A nanobody against enamine/imine deaminase

The surface that this nanobody covers on enamine/imine deaminase is made almost entirely of loops, with both nonpolar patches and charged side chains. All structures and binding effects described here are evaluated by computer, with no experimental measurement.

Target sequence: MSRTLSTENAPAAIGPYVQGVDLGSMIITSGQIPVDPKTGDVPEDVAAQARQSLENVKAIVESAGLKVGDIVKTTVFVKDLNDFATVNAAYEAFFTEHKATFPARSCVEVARLPKDVKIEIEAIAVRR

Starting nanobody sequence: QVQLVETGGGLVQAGGSLRLSCATSGFTFSKYLMGWYRQAPGKERELVASITRSGKTKYADSVKGRFTISRDNAKNTISLEMNSLKPDDTAVYYCNIEDVYGGPYGNWGQGTQVTVSS

Predicted starting complex, target first:
Amino acid sequence: MSRTLSTENAPAAIGPYVQGVDLGSMIITSGQIPVDPKTGDVPEDVAAQARQSLENVKAIVESAGLKVGDIVKTTVFVKDLNDFATVNAAYEAFFTEHKATFPARSCVEVARLPKDVKIEIEAIAVRR
Amino acid sequence: QVQLVETGGGLVQAGGSLRLSCATSGFTFSKYLMGWYRQAPGKERELVASITRSGKTKYADSVKGRFTISRDNAKNTISLEMNSLKPDDTAVYYCNIEDVYGGPYGNWGQGTQVTVSS
């Protein structure tokens, strides 16, 4: 059985997609671009974008009753791999602040992201 | 059910001004990004202006400095003030919810015709 995840603490899904899916033993989030769910704004700075994308992922994971520490996989899409060190620092700080182990990760450069943002992050979490 | 009703179009001389309005219903207006789009005959529909929940705006290069988008969350409306109109601005104008990944929600209103004569 699967359930659609929906929270006001992440950007609303208005198109043909959901914020995430809860499969029972695991949840999968949609890719999160760094839109602030309260304002609709995107920060200019890539570190702030990385943080906002992770906060959006966190909100979806928490809407399923899980926590950041339950995230086991992330995929990080970046516009420019020259930003990797900055993205990586923000990413590390995020998981460390939550006292979470680091998930498995893919990181790739892409030709273009929605709204021409610099980063998009999706996640898989597991329920114990 | 999302409803979008555009008004304020008409025929105007080049250099003139128009103010478009969009009345919305069927959703919690203040929660969404909104945009104005236009479609000229034989062309693709294009985003003209957008506005976030906080009021930050973006404009297509072709209208920047001439058009102003605004929103009124109390009345569930958005507006487009169009100044210094050019014949190339001739199109049917539509409002819509803007998805966070870009692009409009899939349901459109009737639109309002703007015709700019030289």
């Amino acid at each position: 059985m699967s359930r659609t995840l929906s929270t006001e603490n992440a950007p609303a899904a208005i198109g043909p997609y959901v914020q995430g899916v809860d499969l029972g033993s695991m949840i999968i989030t949609s890719g999160q671009i760094p839109v602030d769910p309260k304002t609709g704004d995107v920060p200019e700075d890539v570190a702030a974008q990385a943080r906002q994308s992770l906060e959006n992922v966190k909100a979806i994971v928490e809407s399923a009753g899980l926590k950041v520490g339950d995230i086991v996989k992330t995929t990080v899409f970046v516009k420019d791999l020259n930003d990797f060190a900055t993205v990586n620092a923000a990413y590390e700080a995020f998981f460390t602040e939550h006292k979470a182990t680091f998930p498995a990760r893919s990181c790739v450069e892409v030709a273009r992201l929605p709204k021409d943002v610099k980063i998009e992050i999706e996640a898989i979490a597991v329920r114990r | 059910q999302v409803q979008l009703v555009e008004t304020g179009g008409g025929l105007v001389q080049a250099g003139g001004s128009l103010r478009l309005s969009c009345a919305t219903s069927g959703f919690t207006f203040s929660k969404y990004l909104m945009g104005w789009y236009r479609q000229a005959p034989g062309k693709e529909r294009e985003l003209v202006a957008s506005i976030t929940r906080s009021g930050k705006t973006k404009y297509a290069d072709s209208v920047k400095g001439r058009f102003t988008i605004s929103r009124d969350n109390a009345k569930n409306t958005i507006s487009l003030e169009m100044n210094s109109l050019k014949p190339d601005d001739t199109a049917v104008y539509y409002c819509n919810i803007e998805d966070v990944y870009g692009g409009p929600y899939g349901n459109w209103g009737q639109g309002t015709q703007v015709t700019v004569s030289s």

Numbering is sequential along each chain and follows no antibody scheme. Initially, binder CDR1 meets target E8 and I14, CDR2 lies along target P37 to D41, and CDR3 reaches target residues including Y17, G31, P114 and K115. Each trial mutates the binder and is compared with the reference, the best design so far.

Trial 1 combines T to Y at position 52 in CDR2 with Y to E at position 105 in CDR3, and is predicted to destabilize the complex. T52 originally rests against target G40 and hydrogen-bonds to D41, while Y105 grazes target I14. The mutant cannot be placed with confidence, so its contacts offer no explanation.

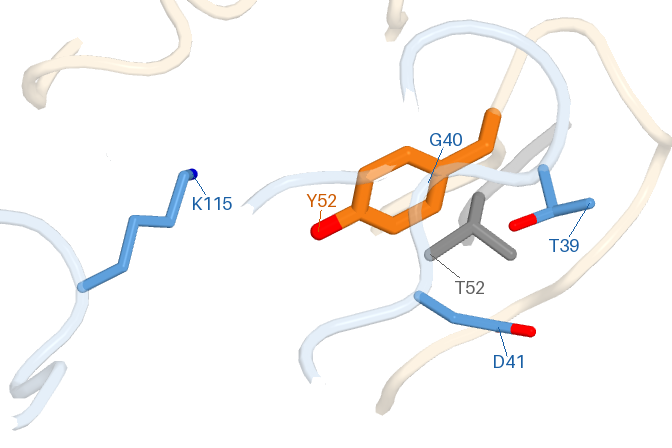
T to Y at position 52 near target T39, G40 and D41, with the old side chain gray, the new one orange and target residues blue. The close-ups each come from a single predicted structure, whose polar contacts are dashed; a bond that most other predictions lack is treated as absent in the text.

In trial 2, V to Q at position 100 in CDR3 is predicted to be neutral. Valine contacts target P11 and V35. Glutamine keeps P11, gives up V35 and hydrogen-bonds to Y17 and the backbone of P11 and A12. The new bonds may only offset the cost of taking an amide out of water. The reference is unchanged.

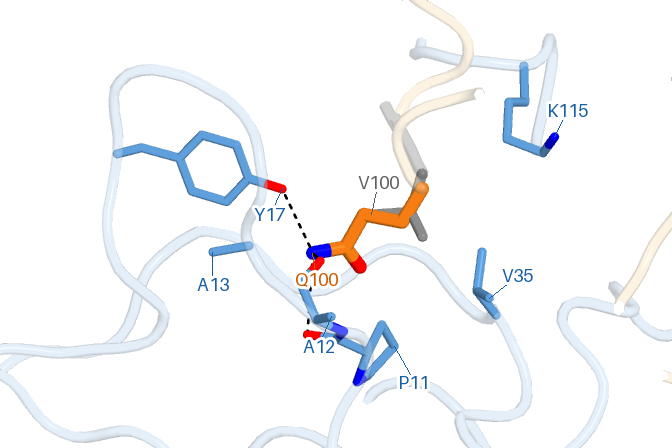
V to Q at position 100, with target P11, A12, Y17 and V35.

Trial 3 changes L to E at position 33 in CDR1, and predicted binding is improved. Leucine only brushes target G40 and K115, whereas glutamate forms a salt bridge with K115, a pairing that binder E98 loses. Binder Y105 gains contact with target G15, and binder R53 loses its hydrogen bond to the target K38 backbone. Position 33 may be the better place from which to meet the lysine. This design becomes the reference.

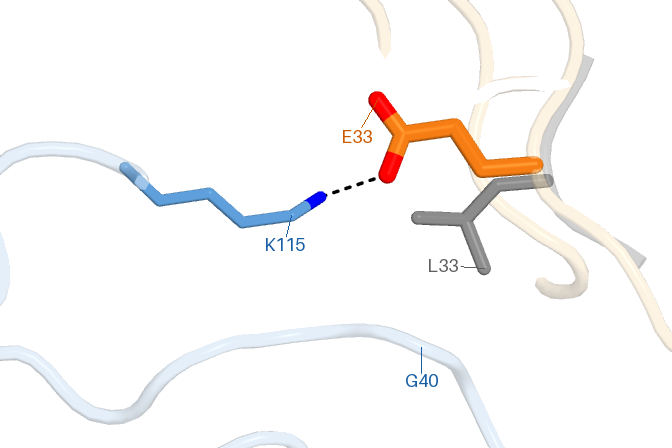
L to E at position 33, with target G40 and K115.

Trial 4 pairs Y to F at position 32 in CDR1 with V to Q at position 100, and is predicted to stabilize the complex. Either ring lies against target A12 and I14, and Q100 again bonds to target P11, A12 and Y17. The earlier neutral result for Q100 hints that removing a hydroxyl beside a nonpolar patch helps, but the background has changed and F32 is not tested alone. Both mutations are carried forward.

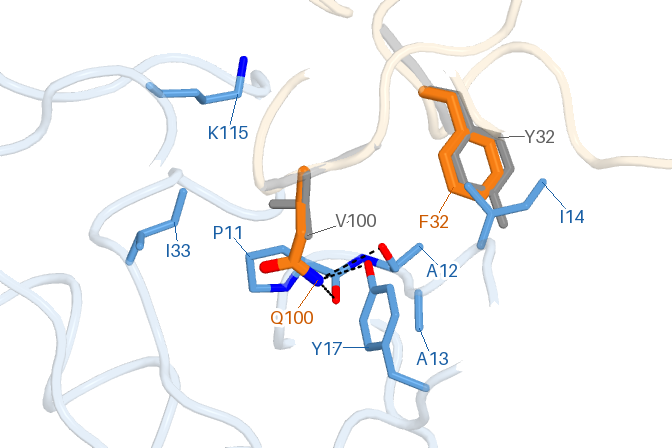
Y to F at position 32 and V to Q at position 100, with target P11, A12, I14 and Y17.

With T to V at position 52 and R to I at position 53, both in CDR2, trial 5 gives stronger predicted binding. V52 exchanges threonine's hydrogen bond to target D41 for contact with G40. I53 loses arginine's contacts with target P37 and K38, but keeps its packing and backbone bond with T39. Binder F32 now reaches target A13, and binder S54 adds a bond to the T39 backbone. Nonpolar branched residues may seat this loop better, though neither can be credited separately. Both join the reference.

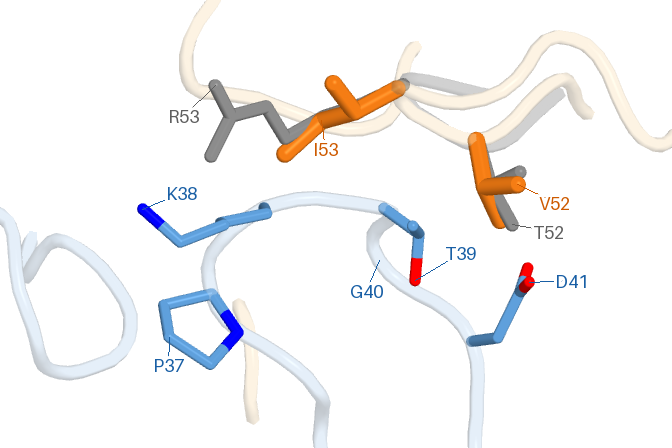
T to V at position 52 and R to I at position 53, beside target P37 to D41.

Trial 6 introduces S to Q at position 54 in CDR2 and Y to F at position 101 in CDR3, and predicted binding is sharply reduced. Q54 reaches the target K38 backbone but loses serine's hydrogen bonds to D41 and, from its side chain, to the T39 backbone. F101 loses tyrosine's bond to the target G31 backbone and its contact with I33. Either mutation could be responsible, and neither is kept.

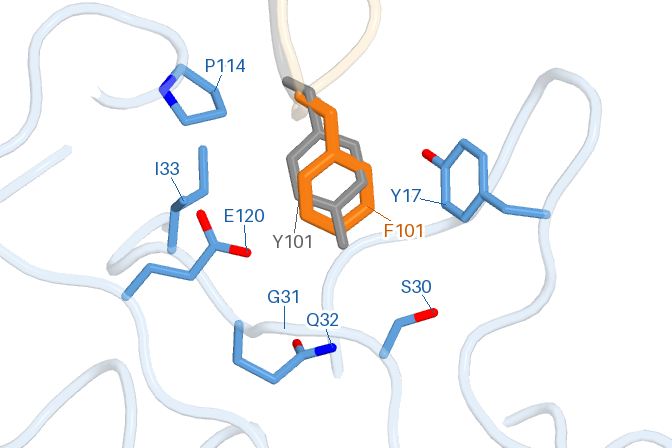
Y to F at position 101, with target Y17, G31, I33 and P114.

In trial 7, F to Y at position 32 and V to T at position 52 are together predicted to be deleterious. Y32 loses contact with target A13. T52 stays against target G40 and hydrogen-bonds to D41 and the T39 backbone, yet the design is set aside. Added hydrogen bonds do not necessarily repay the cost of separating polar groups from water.

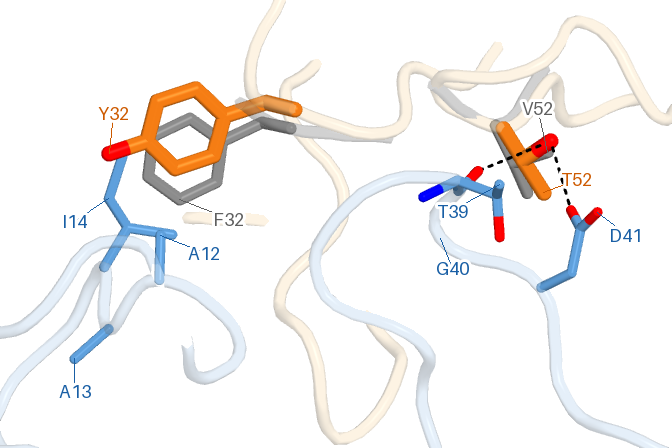
F to Y at position 32 and V to T at position 52, with target A12 to I14 and T39 to D41.

After V to S at position 52 in trial 8, the nanobody is less likely to bind, by the model. Serine loses the contact with target G40 and only skims T39, and the backbone bond between binder I53 and T39 disappears. Valine, which is retained, may help hold CDR2 against the target loop.

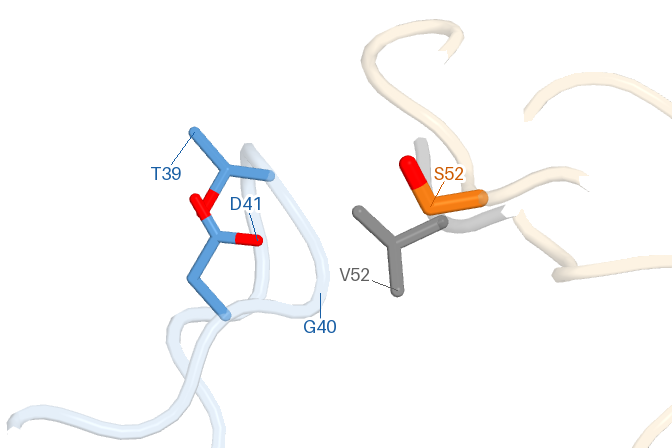
V to S at position 52, with target T39, G40 and D41.

Trial 9 makes Y to F at position 101 alone, and predicted binding is much weaker. The ring still contacts target Y17, I33 and P114, but the hydrogen bond to the G31 backbone is gone. Since only a hydroxyl is removed, that bond is probably a key anchor, and its loss could account for trial 6. Y101 stays.

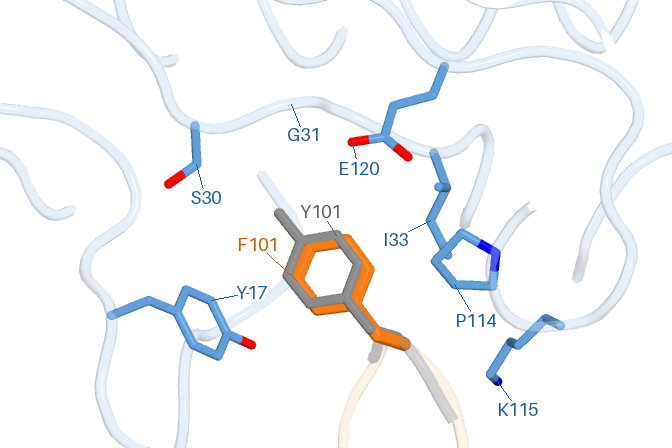
Y to F at position 101, with target Y17, G31, I33 and P114.

S to N at position 54, in trial 10, is predicted to destabilize the complex. Asparagine still packs against target T39 and bonds to D41, but loses serine's side-chain bond to the T39 backbone. Binder I53 also loses its backbone bond to T39. A small hydroxyl appears to fit here better than a longer amide, and S54 is kept.

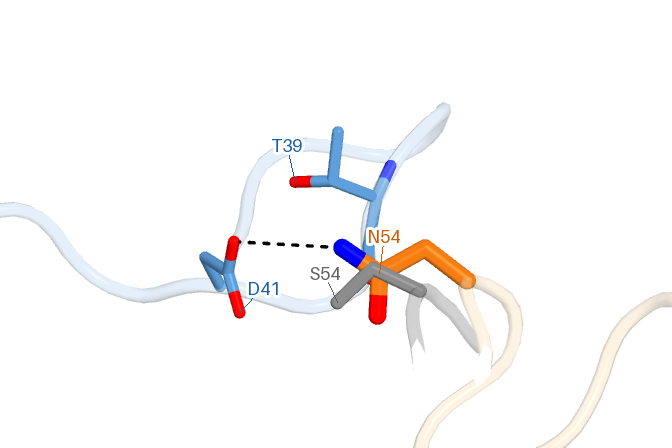
S to N at position 54, with target T39 and D41.

Trial 11 combines V to T at position 52 with Y to Q at position 105, and predicted binding is reduced. T52 makes only glancing contact with target T39, G40 and D41, while Q105 keeps target I14 but loses G15. Looser packing at either site could explain the decline, and the reference stands.

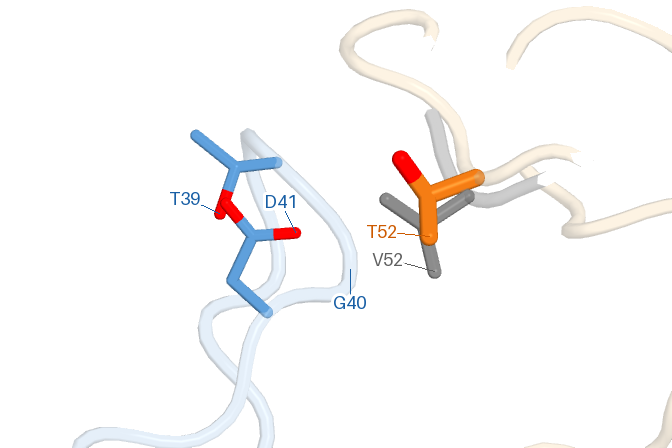
V to T at position 52, with target T39, G40 and D41.

For G to M at position 102 in CDR3, trial 12 leaves predicted binding essentially unchanged. Glycine has a marginal contact with target K115, and methionine finds no lasting partner. Binder Q100 loses its hydrogen bond and packing with target P11, at no evident net cost. The mutation is not adopted.

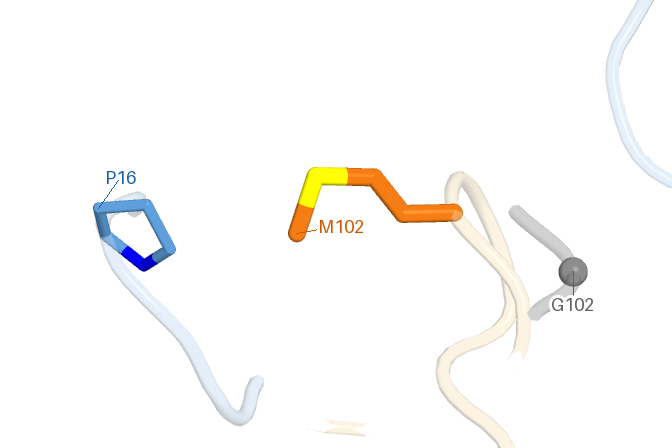
G to M at position 102 near target P16, with the old binder laid onto the new pose.

Trial 13 makes V to L at position 52 and Y to S at position 101, a pair predicted to be strongly deleterious. L52 contacts target D41 in place of G40. S101 keeps only target Y17, losing I33, P114 and the bond to G31, although binder D99 gains contact with target I14. Losing the tyrosine could suffice to explain this, so leucine's own effect is uncertain. Both are discarded.

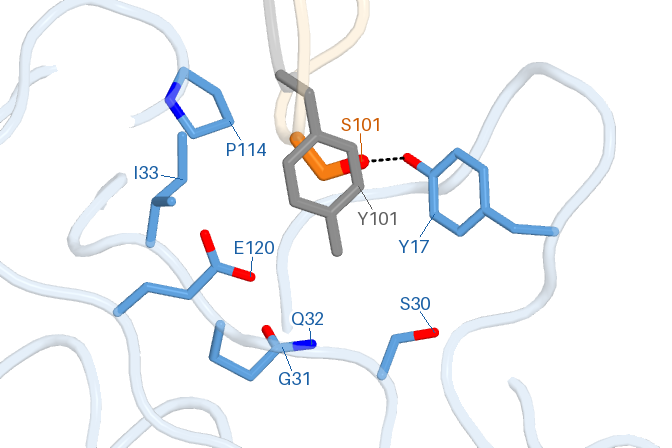
Y to S at position 101, with target Y17, G31, I33 and P114.

With F to I at position 32 and I to E at position 53, trial 14 yields far weaker predicted binding. I32 keeps target I14 but loses A12 and A13, and binder Q100 loses its bond to the target P11 backbone. E53 preserves the contacts with target T39, but brings a negative charge to the loop carrying D41. Reduced nonpolar coverage, the charge or both may be responsible. Neither mutation is retained.

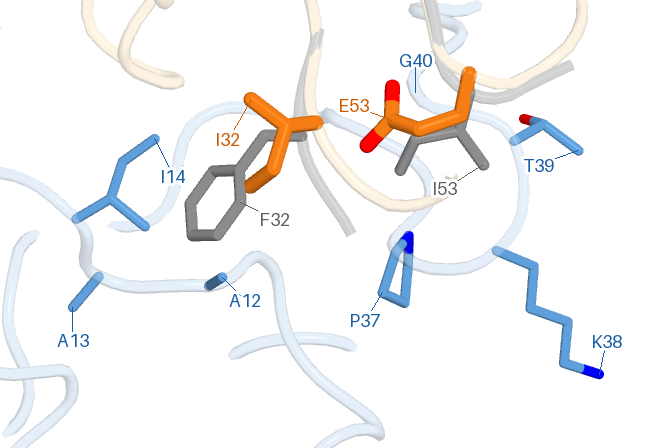
F to I at position 32 and I to E at position 53, with target A12 to I14 and P37 to G40.

In trial 15, I to A at position 53 and Y to K at position 101 are predicted to destabilize the complex greatly. A53 keeps the backbone bond to target T39 but loses the packing. K101 contacts target Y17, bonds to the G31 backbone and forms a salt bridge with E120, yet loses I33 and P114. Binder D99 gains contact with target I14. The polar contacts apparently cannot replace the packing lost across both positions, and the reference holds.

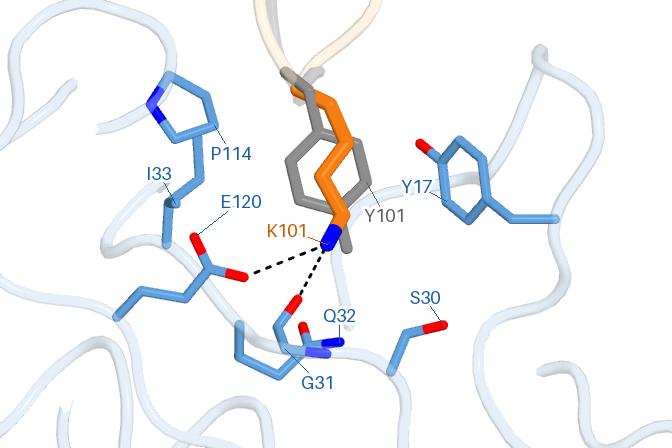
Y to K at position 101, with target Y17, G31, I33, P114 and E120.

Trial 16 changes G to D at position 106 in CDR3 and is predicted to be neutral. Neither residue makes sustained contact with the target, which probably explains the tolerance. Glycine is kept.

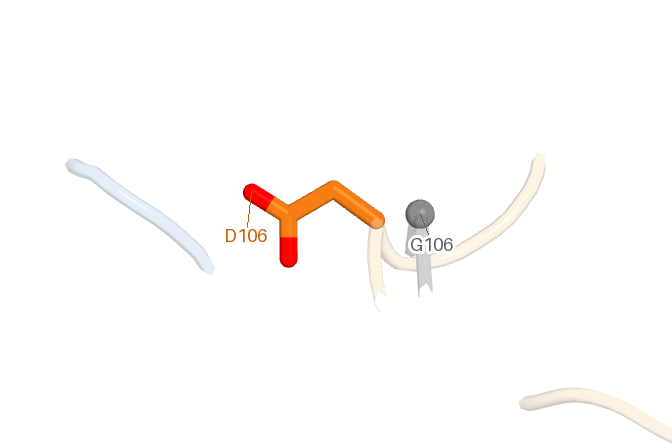
G to D at position 106, with no target residue close enough to be drawn.

The best design overall comes from trial 5 and differs from the start at F32, E33, V52, I53 and Q100. Its predicted binding is much stronger than that of the starting nanobody, and its modelled interface is moderately confident.

Final nanobody sequence: QVQLVETGGGLVQAGGSLRLSCATSGFTFSKFEMGWYRQAPGKERELVASIVISGKTKYADSVKGRFTISRDNAKNTISLEMNSLKPDDTAVYYCNIEDQYGGPYGNWGQGTQVTVSS

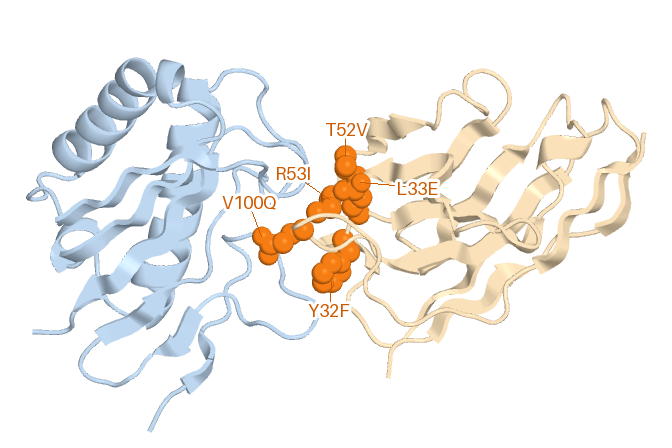
The whole final complex, with the target pale blue, the binder pale orange and side chains that differ from the start as orange spheres.

Against this target, the predictions most clearly favor tyrosine at binder position 101, with its ring against target Y17, I33 and P114 and its hydroxyl bonded to the G31 backbone. They also favor glutamate at 33 opposite target K115, and compact valine at 52 and serine at 54 along target T39 to D41. Phenylalanine at 32, covering target A12 to I14, and isoleucine at 53, against T39, are supported only in combination with other mutations. Position 100 accepts valine or glutamine, and 102 and 106 tolerate the replacements tried. Binder K31, I97, D99 and Y105 complete the interface at target E8, I14, G15 and Y17, but are not tested individually. The predictions argue against removing the hydroxyl or ring at 101, placing serine at 52, lengthening the side chain at 54, and trading close nonpolar packing for extra polar contacts.